# Antibody substitutions against the Nocardia RNA polymerase beta subunit

The target is DNA-directed RNA polymerase subunit beta from Nocardia, possibly a single domain of it.

Target sequence: MTAPTPPVPLGDTPPTRCAFYRRVCDLPARIDPPELGRIIVRADHIAALVMPSALGRAVHADLQHCHRLDAVPATGPVLAHPRSGRWTFLIRPDLPDDTALFTEMFRLDITITRPGATLALPSPTDRGEHFRRWIHLPHNPFRPSGLTVLDSLRACTARTGWLRTPITGPRP

Starting antibody Fv, with each chain numbered sequentially: VH: QVQLVQSGAEVKKPGASVKVSCKAFGYTSNSYNMHWVRQAPGQGLEWVGWILFIDGRTNYAQKFQGRVTMTRDTSISTAYMELSRLRSDDTAVYYCARLSINRKEAKIHQYWGQGTMVTVSS VL: DIQMTQSPSSVSASVGDRVTIACRASQSVGGYVNWYQQRPGKAPQLLIYAANILQSGVPSRFSGSGSGTDFTLTINSLQPEDFATYYCQQTSSTTRTFGGGTKLEIK

Structure prediction before any mutation:
Amino acid sequence: MTAPTPPVPLGDTPPTRCAFYRRVCDLPARIDPPELGRIIVRADHIAALVMPSALGRAVHADLQHCHRLDAVPATGPVLAHPRSGRWTFLIRPDLPDDTALFTEMFRLDITITRPGATLALPSPTDRGEHFRRWIHLPHNPFRPSGLTVLDSLRACTARTGWLRTPITGPRP
Amino acid sequence: QVQLVQSGAEVKKPGASVKVSCKAFGYTSNSYNMHWVRQAPGQGLEWVGWILFIDGRTNYAQKFQGRVTMTRDTSISTAYMELSRLRSDDTAVYYCARLSINRKEAKIHQYWGQGTMVTVSS
Amino acid sequence: DIQMTQSPSSVSASVGDRVTIACRASQSVGGYVNWYQQRPGKAPQLLIYAANILQSGVPSRFSGSGSGTDFTLTINSLQPEDFATYYCQQTSSTTRTFGGGTKLEIK
């Protein structure tokens, strides 16, 4: 939550933010390690699609557009990781376990989270432009079908010709 | 091709409730909103609300908050709208509708039910 | 909920005329306005979405324009089949709203 939590005059702290994620958003968040105030969730009852930020912007805009045309129900929670240049879309864990799908995603530099993978969520200790932040803040337990986000990213990559092959790793 | 078929006409007394069904036929995704729209005789269209078919989330027009409940049964591809504490001005034809985007054709398809007349009279 | 004010409530016109129907939103809806045609006893049919995009199969004599709060539907060279009631609808908010309608009648 890049915005303050619901009005509690004593402020937004890692414990209160974590409680918000657990109680309001139905995200099984915990603080780990406690001394850093880092908030994480394991991908057991949730999943995520992680993509380059340019594609993430396009997909988020496409989902908003489709929602206003009644083609999709909502965009769902989206967060940015500026250090890695990636956006994470929280989804229901309903994507098929399909080698062709994983190959397609790999070619586009898109990661589907594995069961048990750890995702870092924004914490009040995250400050400045280089830290995790919500692009679309969760306000309830809702997460879209992974198939909905997949359809959107396929439409976006078809229009722009997104390919991983020319740039597949970090540059010195 | 999607087709929406609604339940038959209803006659109710003031204070009762009515539950209208809308069954979808044809190949369809559960990732859509089913809308309910009503039209009183000689009057304009009025949006009642929607339900997201996959998880049952709803959004209602402010006018109907507290009186309308939308549900669905994914196993039979059917959406329901229940309106309680009926008044004579709830007399209307009630439509279900959905829109879906066809990304291959880059266009929107619209599907409407045939309408269900609900008459509320004392 | 966003109010949609549609004018006029009715129009009398002849075949061949140009008709313009206006719709005003109580707050900005961007370009997210649909236009519907409804013939008596029938369900509405989408004509225009996203303010100015014609639905497949809609004749080119129909056009839409506007953004923000003010929108218009224009019918050029009116045909006998165009006599119907027309509705705007905003889709920017999760709670959709229709305009009051414009009944287009033969003169």

Every structure and binding outcome here comes from computation, and none is measured.

## The target's Arg68 to Pro73 stretch and the heavy-chain CDR3

What happens when the starting design, the first reference, receives both heavy-chain Trp50 to Ile and light-chain Thr91 to Asp?

Prediction: The mutant underperforms in silico, and the reference stays. Trp50 only grazes target Pro73, while Thr91 hydrogen-bonds to the backbone of target Arg68. The mutant cannot be placed reliably on the target, so its contacts are unknown. An acid near target Asp70 may be unfavorable, as may the loss of a large ring, but the two effects cannot be separated.

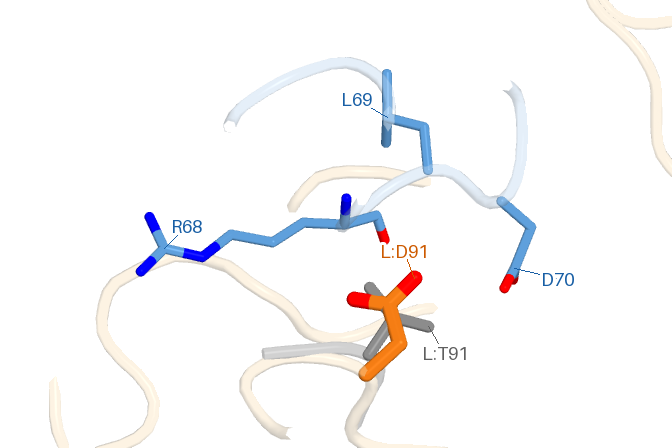
Light-chain Thr91 to Asp is overlaid on the reference pose near target Arg68, Leu69 and Asp70, with the old side chain gray, the new one orange and target residues blue. The close-ups each come from a single predicted structure, whose polar contacts are dashed; the text goes by what most predictions agree on, which may be fewer bonds.

How does heavy-chain Leu99 to Tyr, in CDR3, compare with the reference?

Prediction: Predicted binding is improved, and this mutant becomes the reference. Both leucine and tyrosine rest against target Asp70, so no new partner accounts for the gain. The broader aromatic side chain may simply fill the space beside this target loop better.

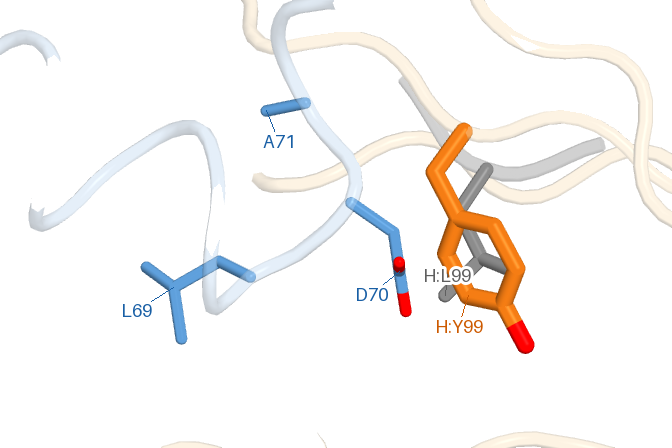
Heavy-chain Leu99 to Tyr is shown with target Leu69, Asp70 and Ala71.

What follows from heavy-chain Gln110 to Trp, farther along CDR3?

Prediction: Predicted binding is greatly reduced, so Gln110 stays. The glutamine has no consistent contact with the target, and the mutant yields no trustworthy model of the complex. Contacts do not explain the loss, though a bulky ring here might disturb the shape of the loop.

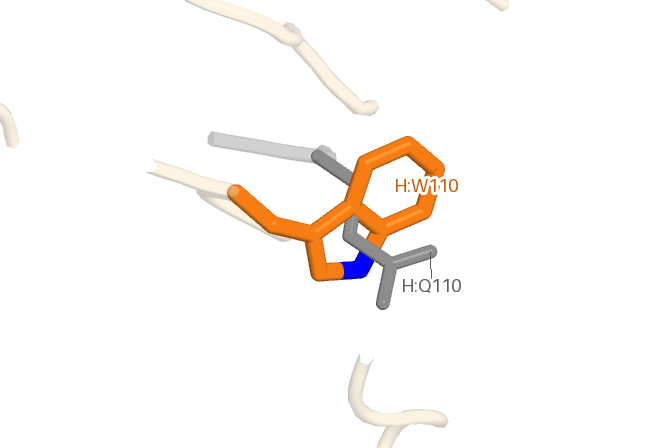
Heavy-chain Gln110 to Trp is shown with no target residue near enough to draw.

## The heavy-chain CDR2 and CDR3 loops

What is the effect of pairing heavy-chain Asp55 to Ile, in CDR2, with heavy-chain Ile101 to Leu, in CDR3?

Prediction: The pair outperforms the reference in silico by a wide margin, and both substitutions are carried forward. Asp55 lies against target Arg92 and forms a salt bridge with it, whereas Ile55 settles onto target Asn140, Pro141 and Phe142. The proline and phenylalanine rings offer the kind of nonpolar surface that suits isoleucine. Residue 101 touches target Ala71 before and after. The contacts change most at position 55, but this mutant alone cannot assign the credit.

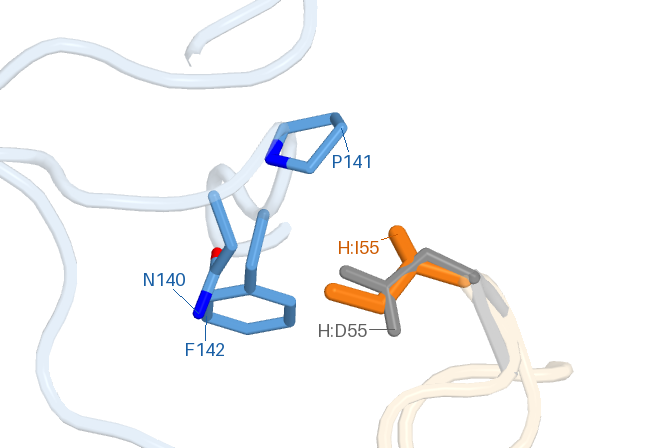
Heavy-chain Asp55 to Ile is shown beside target Asn140, Pro141 and Phe142, with the earlier binder overlaid on the new pose.

With heavy-chain Leu101 in place, what does heavy-chain Ile55 to Asp do?

Prediction: Predicted binding is sharply reduced, and the reference keeps Ile55. Where isoleucine covers target Asn140, Pro141 and Phe142, aspartate hardly reaches Phe142. This single substitution isolates position 55 and suggests that it supplies much of the preceding gain. A short, charged side chain that prefers water is probably a poor match for this largely nonpolar patch.

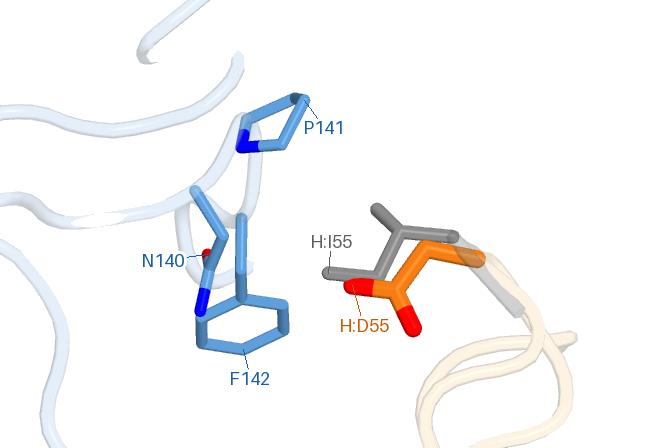
Heavy-chain Ile55 to Asp appears with target Asn140, Pro141 and Phe142.

How does a mutant with heavy-chain Tyr99 to Arg and heavy-chain Leu101 to Trp fare?

Prediction: It underperforms badly in silico and is set aside. Arg99 still lies against target Asp70 and adds a hydrogen bond to the backbone of target Leu69. Trp101, however, only brushes target Ala71 and Asp151, where leucine sits firmly on Ala71. Heavy-chain Ile108 moves from target Leu69 to Ala71, and light-chain Tyr49 also loses Leu69. The pair appears to disrupt nonpolar packing by more than a hydrogen bond can repay, though neither substitution can be blamed alone.

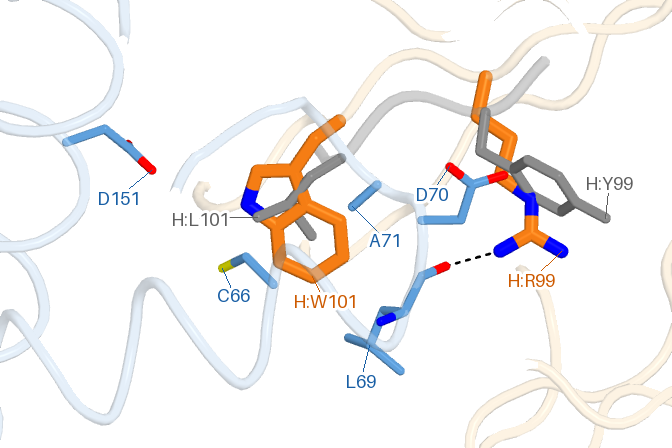
Heavy-chain Tyr99 to Arg and Leu101 to Trp are shown among target Cys66, Leu69, Asp70, Ala71 and Asp151.

## The target's Asp62 to Asp70 segment and Asn140 loop

What comes of light-chain Ala50 to Phe, in CDR2?

Prediction: Predicted binding is essentially unchanged, and Ala50 is retained. Alanine scarcely meets target Leu69, while phenylalanine presses against both His65 and Leu69 of the target helix. There seems to be room for a ring, but the added contact brings no clear advantage.

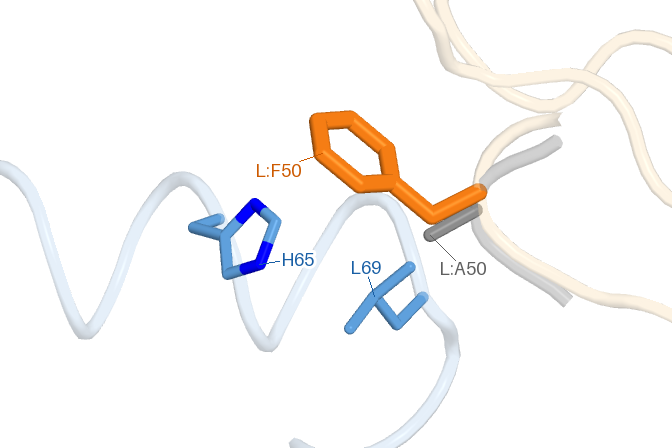
Light-chain Ala50 to Phe is shown next to target His65 and Leu69.

Where does light-chain Arg96 to Tyr, in CDR3, stand against the reference?

Prediction: This mutant underperforms by a large margin in silico, so Arg96 stays. The arginine hydrogen-bonds to the backbone of target His67 and forms a salt bridge with target Asp70. No dependable pose emerges with tyrosine. A neutral ring cannot supply the positive charge that pairs with Asp70, which is a likely reason for the loss.

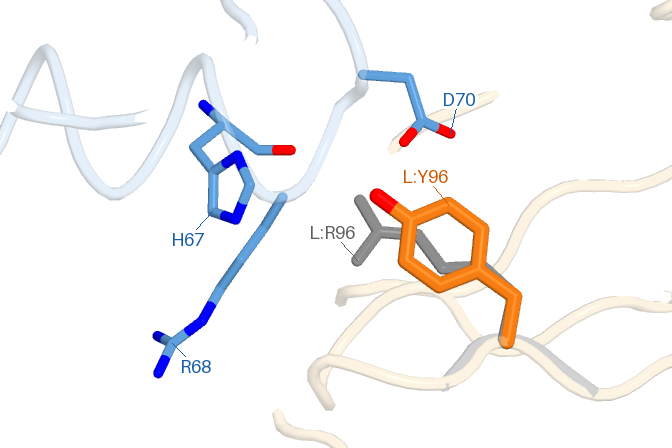
Light-chain Arg96 to Tyr is overlaid on the reference pose beside target His67, Arg68 and Asp70.

What does heavy-chain Arg57 to Thr, in CDR2, do?

Prediction: The mutant outperforms the reference in silico and replaces it. Both side chains make only glancing contact with target Asn140, so the contacts leave the gain unexplained. One possibility is that a long, flexible, charged side chain is a burden where it has no charged partner.

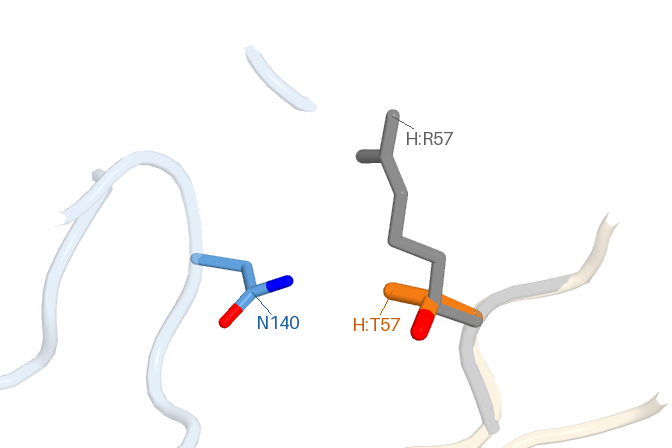
Heavy-chain Arg57 to Thr is shown near target Asn140, with the earlier binder superimposed on the new pose.

What if heavy-chain Tyr99 to Asn is combined with light-chain Arg96 to Tyr?

Prediction: Predicted binding is strongly reduced, and neither substitution is kept. Asn99 preserves the packing against target Asp70 and adds a hydrogen bond to it. Tyr96 finds no stable contact, so the salt bridge to Asp70 and the bond to the target His67 backbone disappear, and the antibody shifts. Since Arg96 to Tyr is very costly alone, it could account for this result, leaving the effect of Asn99 uncertain.

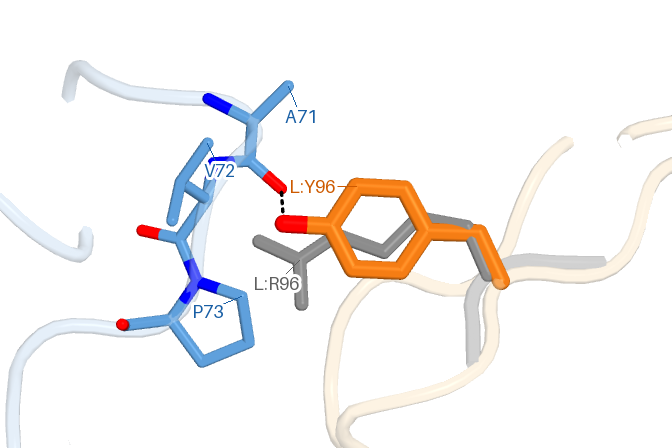
Light-chain Arg96 to Tyr is shown with target Ala71, Val72 and Pro73, with the earlier binder overlaid on the new pose.

How does the design respond to heavy-chain Arg103 to Asn, in CDR3?

Prediction: It underperforms severely in silico, and Arg103 remains. In the reference, arginine forms salt bridges with target Asp62 and Asp151 and leans on target Ala155. Asparagine only just reaches Asp151. The pose moves, bringing heavy-chain Thr57 onto target Asn140 and taking light-chain Tyr49 off target Leu69. These acidic helix residues probably call for both the reach and the charge of arginine.

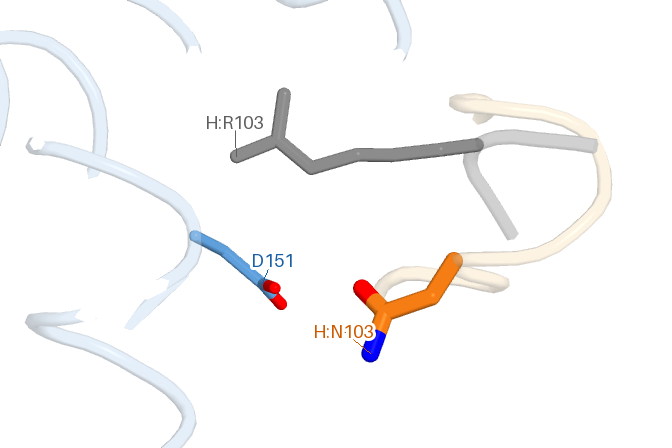
Heavy-chain Arg103 to Asn appears beside target Asp151, with the earlier binder superimposed on the new pose.

## The CDR1 and CDR2 regions of both chains

What is the result of heavy-chain Asn33 to Thr, in CDR1?

Prediction: Predicted binding is greatly reduced, so the reference stands. Asn33 rests on target Pro73 and hydrogen-bonds to its backbone. Threonine keeps only a faint touch on that proline, and the antibody changes position. Although also polar, threonine is shorter and branched, and its hydroxyl probably cannot reach the backbone as the amide does.

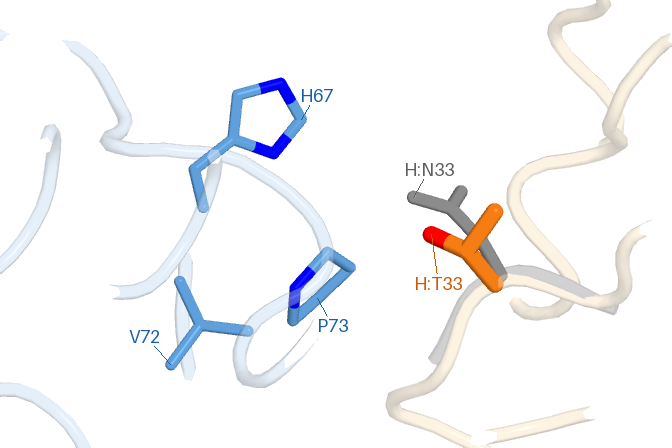
Heavy-chain Asn33 to Thr is shown with target His67, Val72 and Pro73.

How does light-chain Tyr32 to Met, in the other CDR1, compare?

Prediction: The mutant heavily underperforms in silico and is dropped. Tyr32 hydrogen-bonds to target His65 and nestles among target His65, Arg68, Leu69 and Pro170. The methionine mutant's placement is too uncertain to read contacts from. Losing the ring and hydroxyl may matter in this setting, but one replacement does not show that only tyrosine can serve.

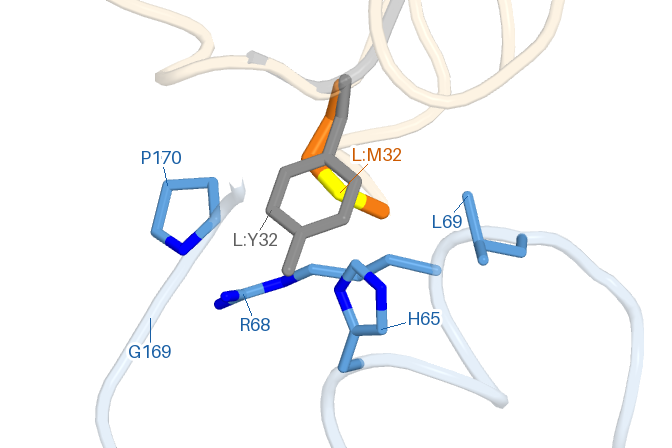
Light-chain Tyr32 to Met is overlaid on the reference pose among target His65, Arg68, Leu69, Gly169 and Pro170.

What happens with heavy-chain Ser31 to Glu, in CDR1?

Prediction: Predicted binding is improved, making this mutant the reference. Serine offers a hydrogen bond to target Arg92. Glutamate forms a salt bridge with that arginine, hydrogen-bonds to target Thr148 and the backbone of target Ser145, and lies along target Pro73, Phe142, Pro144 and Ser145. Heavy-chain Thr57 also gains contact with target Asn140. The longer side chain seems to carry its negative charge into a site with a positive partner and hydrogen-bond donors.

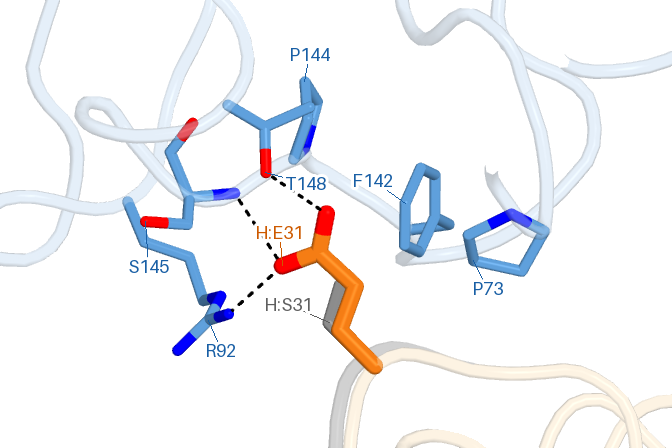
Heavy-chain Ser31 to Glu is shown among target Pro73, Arg92, Phe142, Pro144, Ser145 and Thr148.

What effect does heavy-chain Ile55 to Met have?

Prediction: Predicted binding is reduced, and Ile55 is kept. Methionine holds on to target Pro141 and Phe142 but loses target Asn140. Nearby, heavy-chain Thr57 also loses Asn140, heavy-chain Ile54 leaves target Arg92, and heavy-chain Glu31 trades packing against target Pro73 for Arg92. Light-chain Ile53 picks up target Gly169. Nonpolar character alone seems insufficient at position 55, where the compact, branched isoleucine may fit better than a flexible chain.

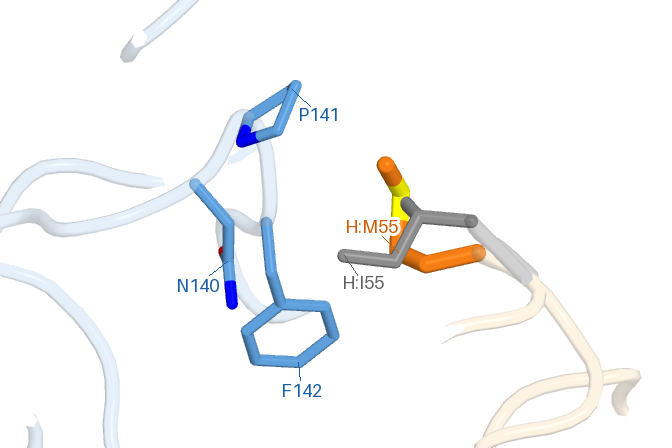
Heavy-chain Ile55 to Met appears with target Asn140, Pro141 and Phe142.

How does light-chain Tyr32 to Thr fare together with the framework substitution light-chain Tyr49 to Arg?

Prediction: Predicted binding is about unchanged, and the reference is retained. Thr32 keeps contact with target Arg68 but gives up target His65 and Leu69. Arg49 has no lasting partner, whereas Tyr49 sits on Leu69. As the pose shifts, light-chain Ala50 meets Leu69 and heavy-chain His35 loses its hydrogen bond to target Asp70. The contacts do not explain why these losses cost so little. The altered pose may compensate, and Tyr32 is evidently replaceable in at least this combination.

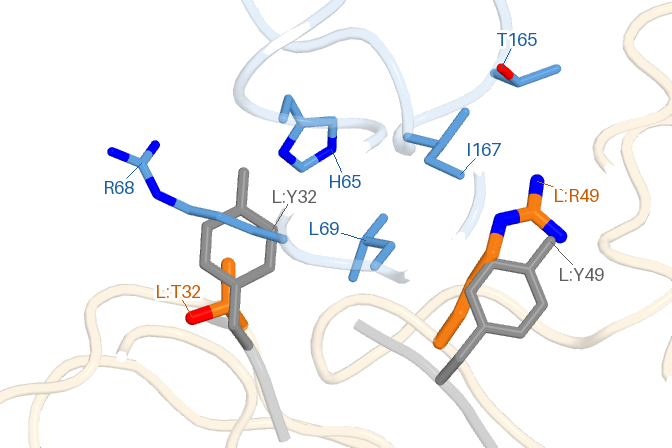
Light-chain Tyr32 to Thr and Tyr49 to Arg are shown with target His65, Arg68, Leu69, Thr165 and Ile167.

## The whole interface

The best design overall carries heavy-chain Ser31 to Glu, Asp55 to Ile, Arg57 to Thr, Leu99 to Tyr and Ile101 to Leu, with the light chain unaltered. It far outperforms the starting design in silico, and its interface is modelled with confidence.

Its sequence: VH: QVQLVQSGAEVKKPGASVKVSCKAFGYTSNEYNMHWVRQAPGQGLEWVGWILFIIGTTNYAQKFQGRVTMTRDTSISTAYMELSRLRSDDTAVYYCARYSLNRKEAKIHQYWGQGTMVTVSS VL: DIQMTQSPSSVSASVGDRVTIACRASQSVGGYVNWYQQRPGKAPQLLIYAANILQSGVPSRFSGSGSGTDFTLTINSLQPEDFATYYCQQTSSTTRTFGGGTKLEIK

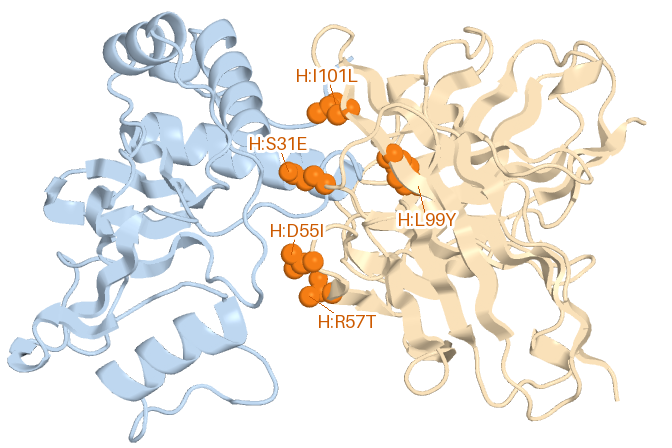
The whole final complex is shown with the target pale blue, the binder pale orange and the side chains that differ from the start as orange spheres.

Against this target, the predictions favor charges that reach a partner: light-chain Arg96 for target Asp70, heavy-chain Arg103 for target Asp62, and heavy-chain Glu31 for target Arg92. They also favor a branched nonpolar residue at heavy-chain position 55, which joins heavy-chain Leu52 and Ile54 around target Phe142. Elsewhere in the heavy chain, they prefer the amide of Asn33 at the target Pro73 backbone, tyrosine over leucine at position 99, and threonine over arginine at position 57. Nonpolar heavy-chain Leu101 and Ile108 cover target Ala71 and Leu69, while light-chain Tyr32 meets the target helix at His65, although its importance depends on context.

The predictions disfavor replacing either salt-bridging arginine with the neutral residues tried. They also weigh against aspartate or methionine at heavy-chain position 55, threonine at heavy-chain position 33, methionine at light-chain position 32, and tryptophan at heavy-chain position 110. Heavy-chain Arg99 with Trp101, and heavy-chain Ile50 with light-chain Asp91, are disfavored as pairs. Extra contact alone, as with light-chain Phe50, does not ensure better predicted binding.